# Side-chain changes in a minibinder against a bacterial cyclophilin-like domain

The target, from a bacterial cyclophilin-like domain-containing protein: MRIKISHNENIIKIRLDDNESSKSLYEQLPFSVKIEDYASIEKIFYPPKKLSIKNSPDGYQAKAGDVTYYAPWGDVAIFYKGFSYADKLIRLGEITEGRDVLKKLEGVEVVVEKDEISN

The starting design, a 91-residue minibinder: REILTSLEELLAVFNRVNAAYNHYFPGGVMTPDATEHVARQFITSAENVIEDLRVLIAKTGDPDAIKLLEKAKELRRKLIAGYEQVVRANQ

Here is the predicted structure of the unmutated complex.
């Protein structure tokens, strides 16, 4: 499962892992959401519906490039810096392209959509 | 924002905010990356934990939630001191 996040010419491509939470995100696409910074370590957005946490591990230690879901807040968090282990943090996948533009996306609305070969 | 109603989730959020404090203010001393905006975000997160704990305590009387509330208040005080340190450094 591959997805992309775009605003104007800025494109971020992500490879999703094969797990229940990632499938739950993929099935909601496409949508538009505001993307914001949290703590100068991650960019966050709120998917229209909370993700499934079925069979998820207890927590995760995020590294730069990780795409995650933070169940207590119901947000997708995309890390551009490594951070400490957090309970209830679920890895969804990782950035494959566009890490360099992630920080530029602040307070803007992005389109999140499937990135499949279609045409 | 949605109120967290389980002690397990509130503990997870507390631990995350506490880890963020230790990252930006190791030994109580600000790092170069500690900004007013970042510090304010952590204060808000700690205040949300405190608010939700007060609701949980009112409903359940859970002694572990009471213990966590005291820890969350202490974390909030440390975050405010960190914020004041950043503000002073920017003058």
């Amino acid at each position: 499962m591959r997805i992309k996040i775009s605003h104007n010419e800025n494109i971020i491509k992500i490879r999703l892992d094969d797990n229940e939470s990632s499938k739950s995100l993929y099935e909601q696409l496409p949508f538009s959401v505001k993307i914001e910074d949290y703590a100068s370590i991650e960019k966050i957005f709120y998917p229209p519906k909370k993700l499934s946490i079925k069979n998820s591990p207890d927590g995760y230690q995020a590294k730069a490039g990780d795409v995650t879901y933070y169940a207590p807040w119901g947000d997708v968090a995309i890390f551009y810096k490594g951070f400490s282990y957090a309970d209830k943090l679920i890895r969804l996948g990782e950035i494959t392209e566009g890490r360099d533009v992630l920080k530029k996306l602040e307070g803007v609305e992005v389109v999140v959509e499937k990135d499949e070969i279609s045409n | 924002r949605e109120i967290l109603t389980s002690l397990e989730e509130l503990l997870a959020v507390f631990n995350r905010v506490n880890a963020a404090y230790n990252h930006y203010f190791p030994g109580g001393v600000m790092t170069p990356d500690a900004t007013e905006h970042v510090a304010r975000q952590f204060i808000t997160s700690a205040e949300n934990v405190i608010e939700d704990l007060r609701v949980l305590i009112a409903k359940t009387g859970d002694p572990d939630a009471i213990k966590l509330l005291e820890k969350a208040k202490e974390l909030r005080r440390k975050l405010i001191a960190g914020y004041e340190q950043v503000v002073r450094a920017n003058q």

The site on the target was rich in aromatic residues. Tyr38, Tyr70 and Phe79 lay on strands, along with Asp37, Ile41 and Glu42, while Pro72 and Trp73 sat in a helical segment. Loops supplied Ala39, Phe83 and several charged residues, including Lys50, Asp87 and Lys88. The binder met this surface mainly with its first two helices and its N-terminal loop.

All structures and all effects on binding described here were computed, not measured. Each step made one change to the current lead, the best binder design up to that point.

## 1. A12K

A12K, in helix 1, was predicted to strongly disfavor complex formation. The binder's Ala12 had rested against target Asp87, and with lysine there the binder could no longer be placed reliably. A lysine near an aspartate might have formed a salt bridge, but target Lys88 was also close. Crowding or charge repulsion could explain the loss, and the starting design remained the current lead.

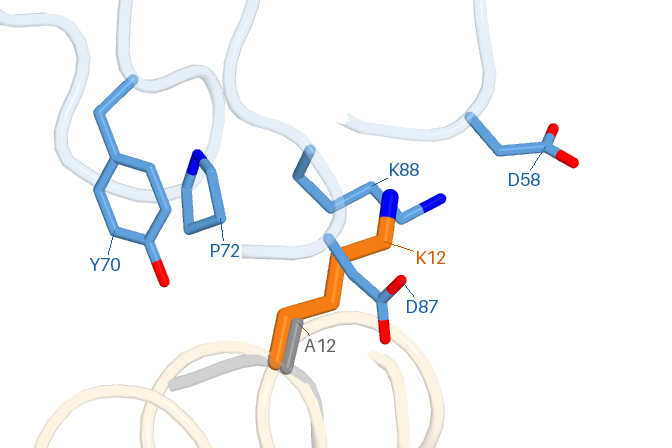
A12K laid onto the earlier pose, with the old side chain in gray, the new one in orange and target residues, including Asp87 and Lys88, in blue. These views use one predicted model apiece and draw its polar contacts as dashes; a bond that most other predictions lack is treated as absent in the text.

## 2. R16H

The computed effect of R16H on binding was negative. From helix 1, Arg16 had formed a salt bridge with target Glu42 and lain against target Tyr70 and Trp73. The variant had no well-defined binding mode. Histidine is shorter and mostly uncharged, so it probably could not replace the ion pair, and arginine stayed.

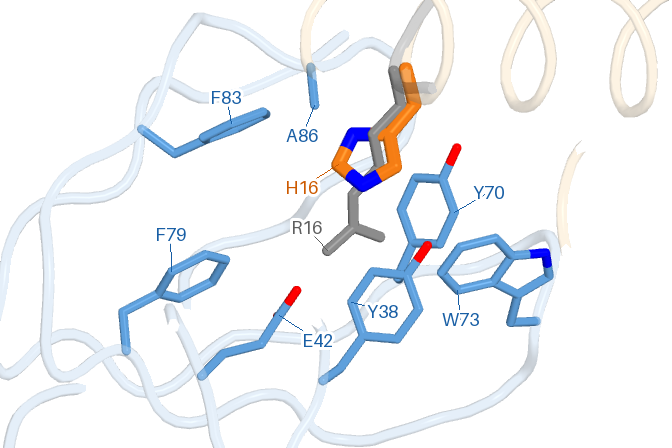
R16H among target Tyr38, Glu42, Tyr70 and Trp73.

## 3. Q41H

Binding-wise, the Q41H variant was modelled as severely impaired. Gln41, on helix 2, had hydrogen-bonded to the target backbone at Asp37 and Ala39 while leaning on target Tyr38. With histidine, no convincing complex emerged. Backbone partners impose strict geometry, which a flexible amide presumably met better than a rigid ring. The change was dropped.

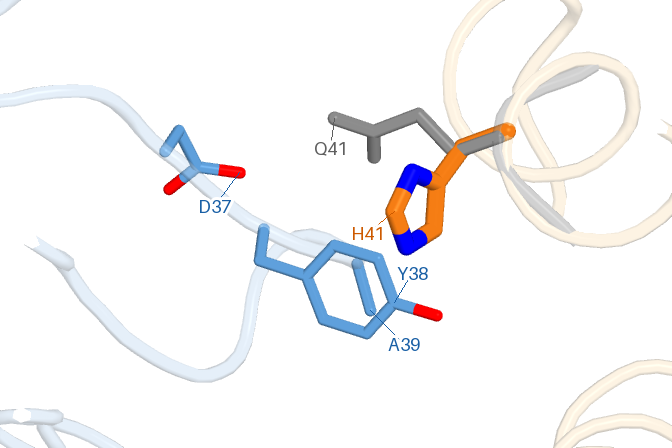
Q41H superimposed on the earlier pose, beside target Asp37, Tyr38 and Ala39.

## 4. Y24R

In the prediction, Y24R likely disfavored complex formation. Tyr24 of helix 1 had made a hydrogen bond to the backbone of target Ala39, and the arginine variant's position on the target was uncertain. Arginine can donate hydrogen bonds too, but apparently did not substitute for a hydroxyl held out on a stiff ring. Tyrosine was kept.

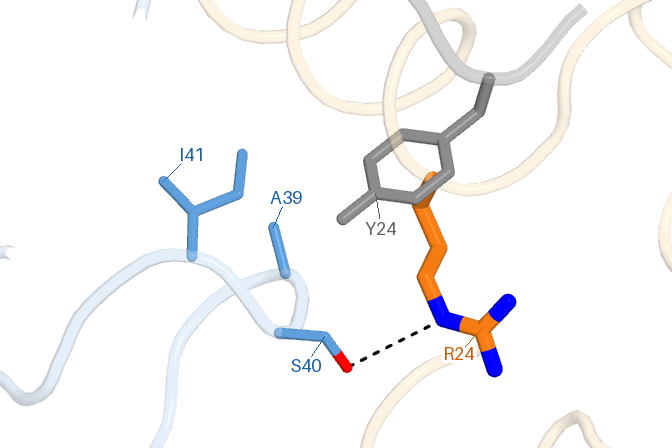
Y24R with target Ala39, Ser40 and Ile41.

## 5. E9D

The predicted effect of E9D on binding was strongly positive. Glu9, in helix 1, had only grazed target Ala71 and Pro72. Asp9 settled against target Pro72 and Lys88 and formed a salt bridge with the lysine, although the binder's Ala12 lost its contact with target Asp87.

The charge was the same, so the gain probably came from geometry: a side chain shorter by one methylene held the carboxylate where the lysine could pair with it. This variant became the current lead.

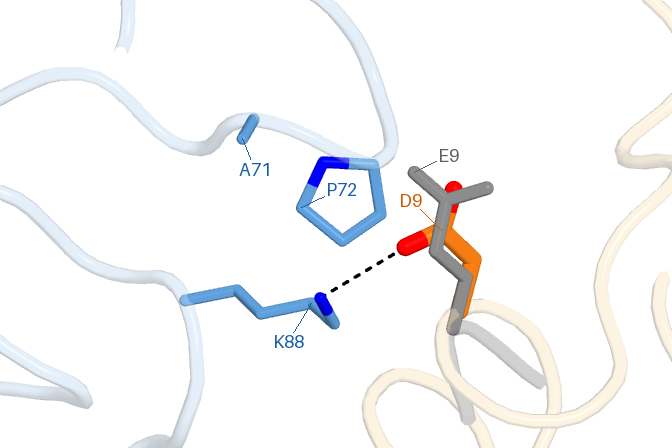
E9D next to target Ala71, Pro72 and Lys88.

## 6. V38H

The V38H variant was expected to bind far less well. On helix 2, both the old valine and the new histidine lay against target Ala39, so the contacts alone did not explain the drop. A larger, more polar ring may have been a poor partner for the alanine's methyl group. Valine remained.

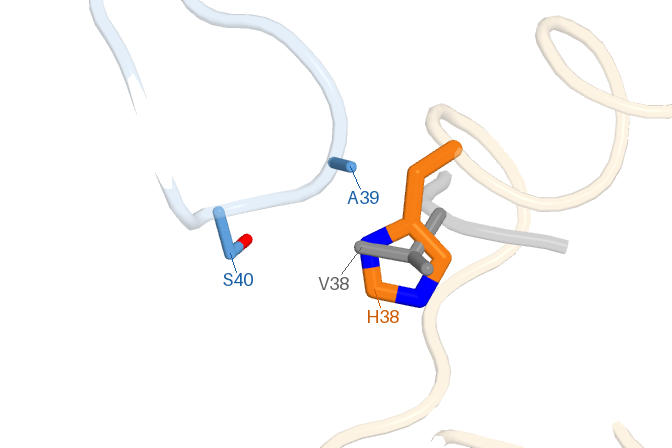
V38H beside target Ala39 and Ser40.

## 7. Y24F

Y24F was computed to disfavor complex formation. Removing the hydroxyl cost the hydrogen bond to the backbone of target Ala39. The ring instead touched target Ile41, and the binder's His37 gained a hydrogen bond to target Asp37, but these evidently did not compensate. Together with Y24R, this suggested that the position needed both the hydroxyl and the ring that placed it, and Tyr24 stayed.

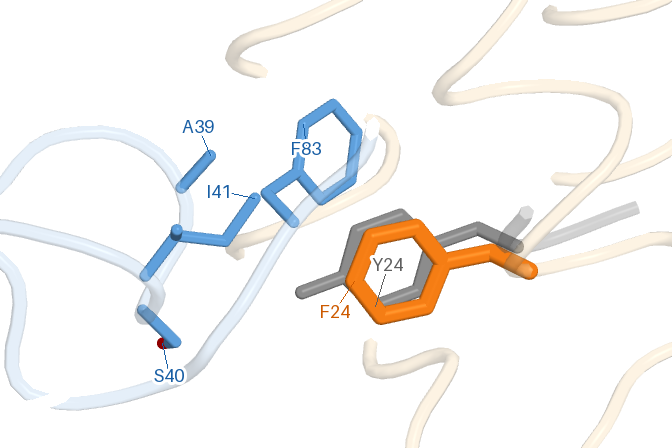
Y24F with target Ala39, Ser40, Ile41 and Phe83.

## 8. A19L

The modelled effect of A19L on binding was strongly negative. Ala19, in helix 1, had sat against target Phe83, and the leucine variant found no dependable docking arrangement. Leucine often suits an aromatic neighbor, but only if there is room, and here there probably was too little. The change was set aside.

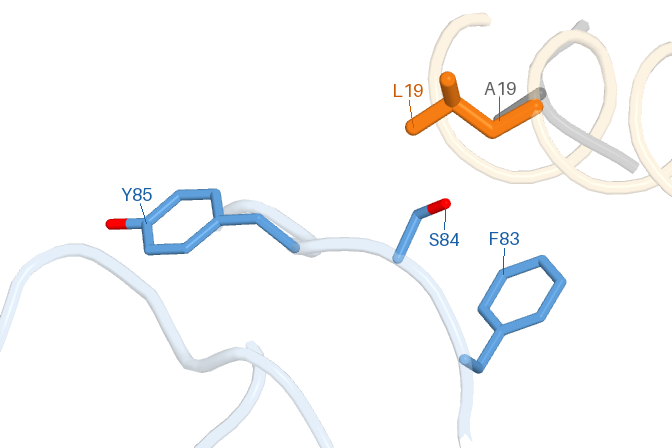
A19L near target Phe83, Ser84 and Tyr85.

## 9. L4I

In predicted binding, the L4I variant was improved. This residue of the binder's N-terminal loop contacted target Pro72 both before and after, so no new partner accounted for the gain. Isoleucine branches closer to the backbone and may have steadied the loop or fitted the proline ring more closely. L4I joined E9D in the current lead.

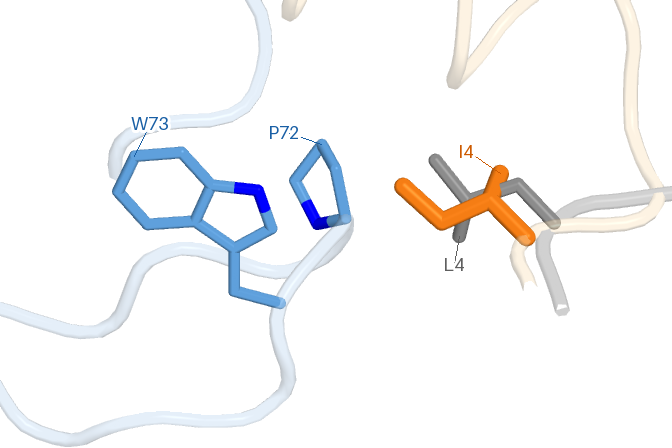
L4I alongside target Pro72 and Trp73.

## 10. E2G

By the calculation, E2G heavily disfavored complex formation. Glu2, in the same loop, had formed a salt bridge with target Lys50, whereas glycine made no persistent contact. The binder's Asp9 also stopped packing against target Lys88. Losing the ion pair and loosening the backbone could both have contributed, and glutamate was retained.

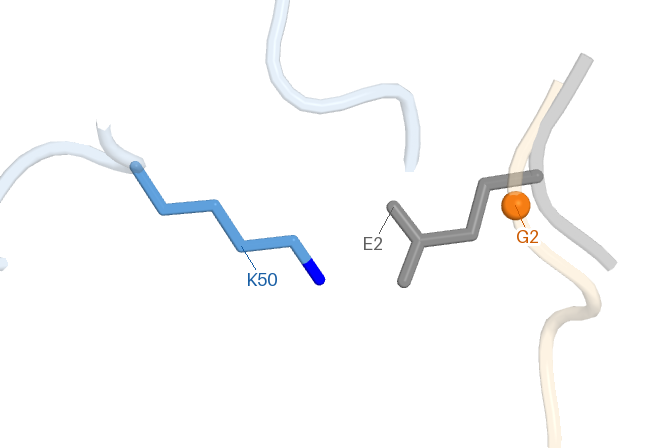
E2G with target Lys50.

## 11. E8D

The expected effect of E8D on binding was roughly neutral. Glu8 of helix 1 had lain along target Lys88 and formed a salt bridge with it, while Asp8 hardly reached it. Perhaps the loss mattered little because the neighboring Asp9 already offered that lysine a negative charge. The current lead kept Glu8.

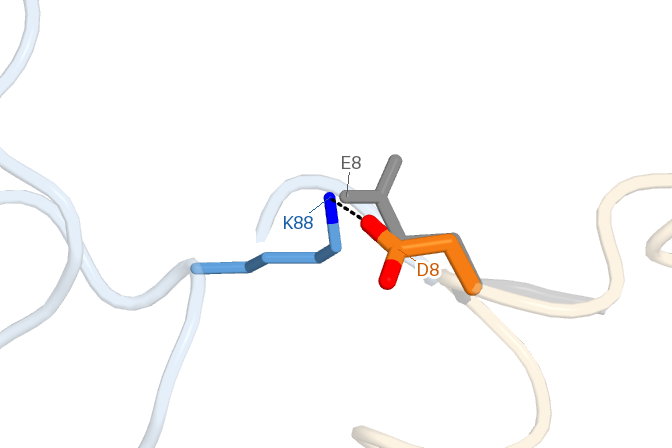
E8D with target Lys88.

## 12. A19E

Binding-wise, the A19E variant was predicted to be impaired. In the current lead, Ala19 only brushed target Ser84, and glutamate made merely glancing contact with target Phe83 and Ser84. It added bulk and charge without gaining a salt bridge, which, like A19L, hinted that larger side chains did not suit this position. Alanine stayed.

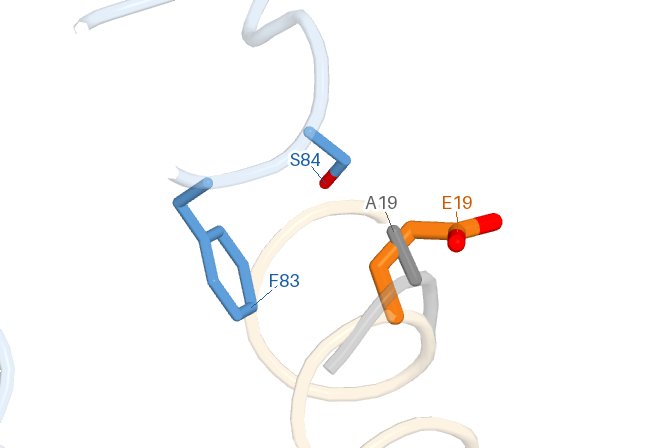
A19E near target Phe83 and Ser84.

## 13. A20L

A20L was predicted to strongly favor complex formation. From helix 1, Ala20 had reached only target Phe83. Leucine kept that contact and extended to target Tyr38 and Ala39, presumably filling a hydrophobic gap that the methyl group had left open. Elsewhere, the binder's Asp9 lost its packing against target Lys88, though the salt bridge survived.

The same substitution one residue earlier had fared very badly, so the available space seemed to matter as much as hydrophobicity. The current lead now carried L4I, E9D and A20L.

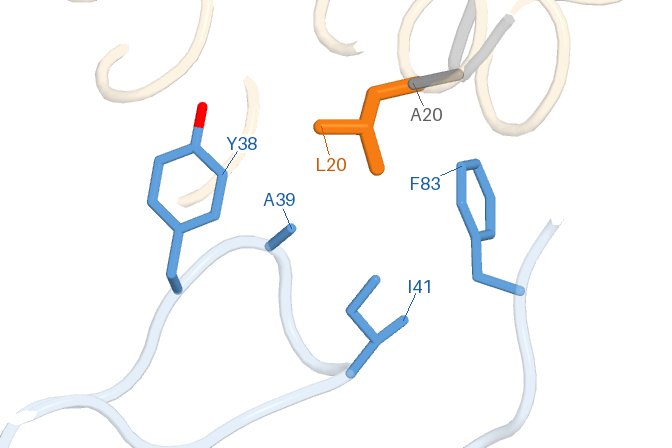
A20L among target Tyr38, Ala39, Ile41 and Phe83.

## 14. A19S

The computed effect of A19S on binding was about neutral. Ala19 again rested on target Phe83 in the current lead, and serine did likewise. Set beside leucine and glutamate, both tried on earlier leads, this suggested that a little polarity was acceptable if the side chain stayed small. With no clear gain, the change was not adopted.

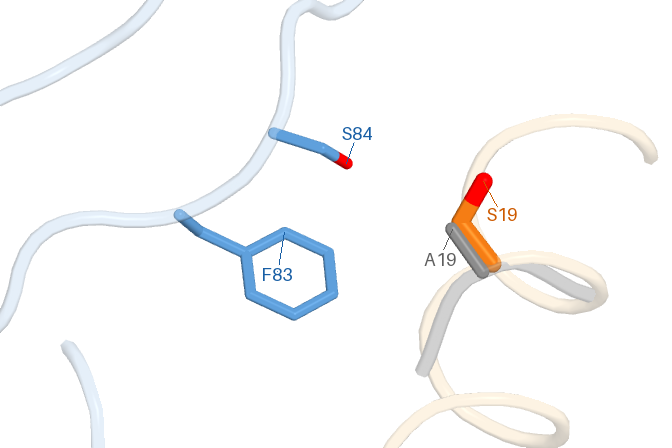
A19S beside target Phe83 and Ser84.

## 15. R16K

In modelled binding, the R16K variant was essentially unchanged. Arg16 had paired with target Glu42 and lain against target Tyr70. Lysine preserved both interactions and also touched target Tyr38 and Trp73, while the binder's Ala12 regained contact with target Asp87. The extra contacts brought no clear benefit, and either long, positive side chain appeared to serve. Arginine was carried forward.

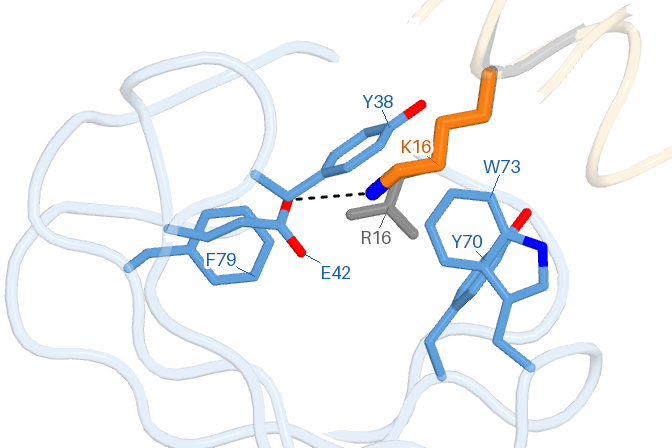
R16K with target Tyr38, Glu42, Tyr70 and Trp73.

## 16. F42R

F42R was calculated to sharply disfavor complex formation. Phe42, on helix 2, had covered target Tyr38 and Ala39, and arginine touched the same residues, so the contacts gave no explanation. A plausible cost was placing a charged group on a largely nonpolar patch that had suited an aromatic ring. Phenylalanine was kept.

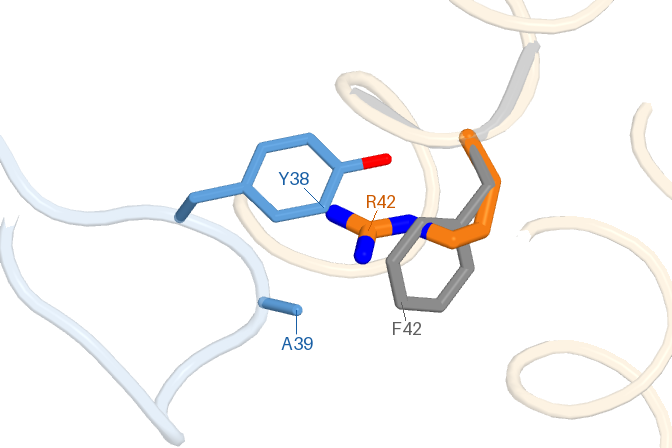
F42R next to target Tyr38 and Ala39.

## 17. R16L

The predicted effect of R16L on binding was strongly negative. Where arginine had engaged target Glu42 and Tyr70, leucine left the binder without a trustworthy placement. Leucine might have suited the surrounding aromatics, but could offer the glutamate no countercharge. With histidine also unfavorable and lysine tolerated, the position seemed to require both reach and positive charge. The current lead stood.

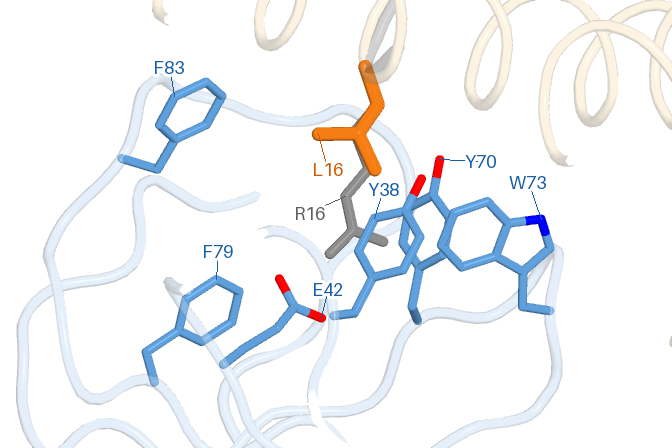
R16L overlaid on the earlier pose, among target Tyr38, Glu42, Tyr70 and Trp73.

## The best design and what the target favors

The best design combined L4I, E9D and A20L. It was predicted to bind far better than the starting design, and its interface was modelled with confidence.

Its sequence: REIITSLEDLLAVFNRVNALYNHYFPGGVMTPDATEHVARQFITSAENVIEDLRVLIAKTGDPDAIKLLEKAKELRRKLIAGYEQVVRANQ

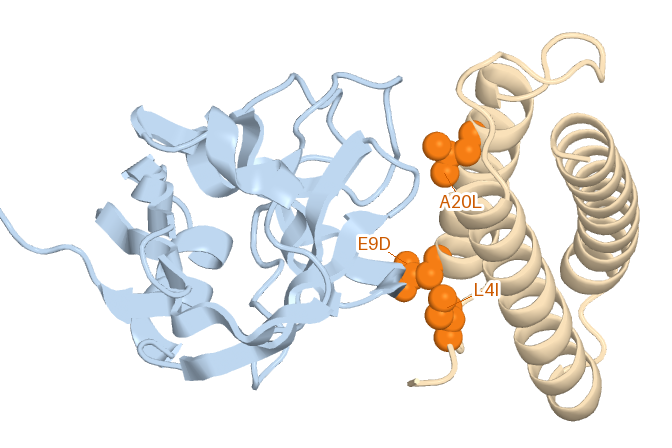
The whole final complex, with the target in pale blue, the binder in pale orange and the side chains changed by L4I, E9D and A20L as orange spheres.

The predictions favored a binder that covered the target's nonpolar surface with side chains of matching size. Binder Leu20 spanned target Tyr38, Ala39 and Phe83, with binder Val38 and Phe42 sharing parts of that patch. Against target Pro72, isoleucine was preferred to leucine at binder position 4. Binder Val13, His23 and Ser45 also contacted target aromatics, but were never varied.

Among polar contacts, the models favored a long, positive side chain at binder position 16 for target Glu42, glutamate at position 2 for target Lys50, and aspartate at position 9 for target Lys88. With that aspartate present, position 8 accepted either acidic residue. Binder Tyr24 and Gln41 were best left hydrogen-bonded to the target backbone around Ala39.

The predictions argued against lysine at binder position 12, side chains much larger than alanine or serine at 19, and bulky polar or charged replacements at 38 and 42. They also disfavored removing the charge at 2 or 16, or disturbing the hydrogen-bonding groups at 24 and 41.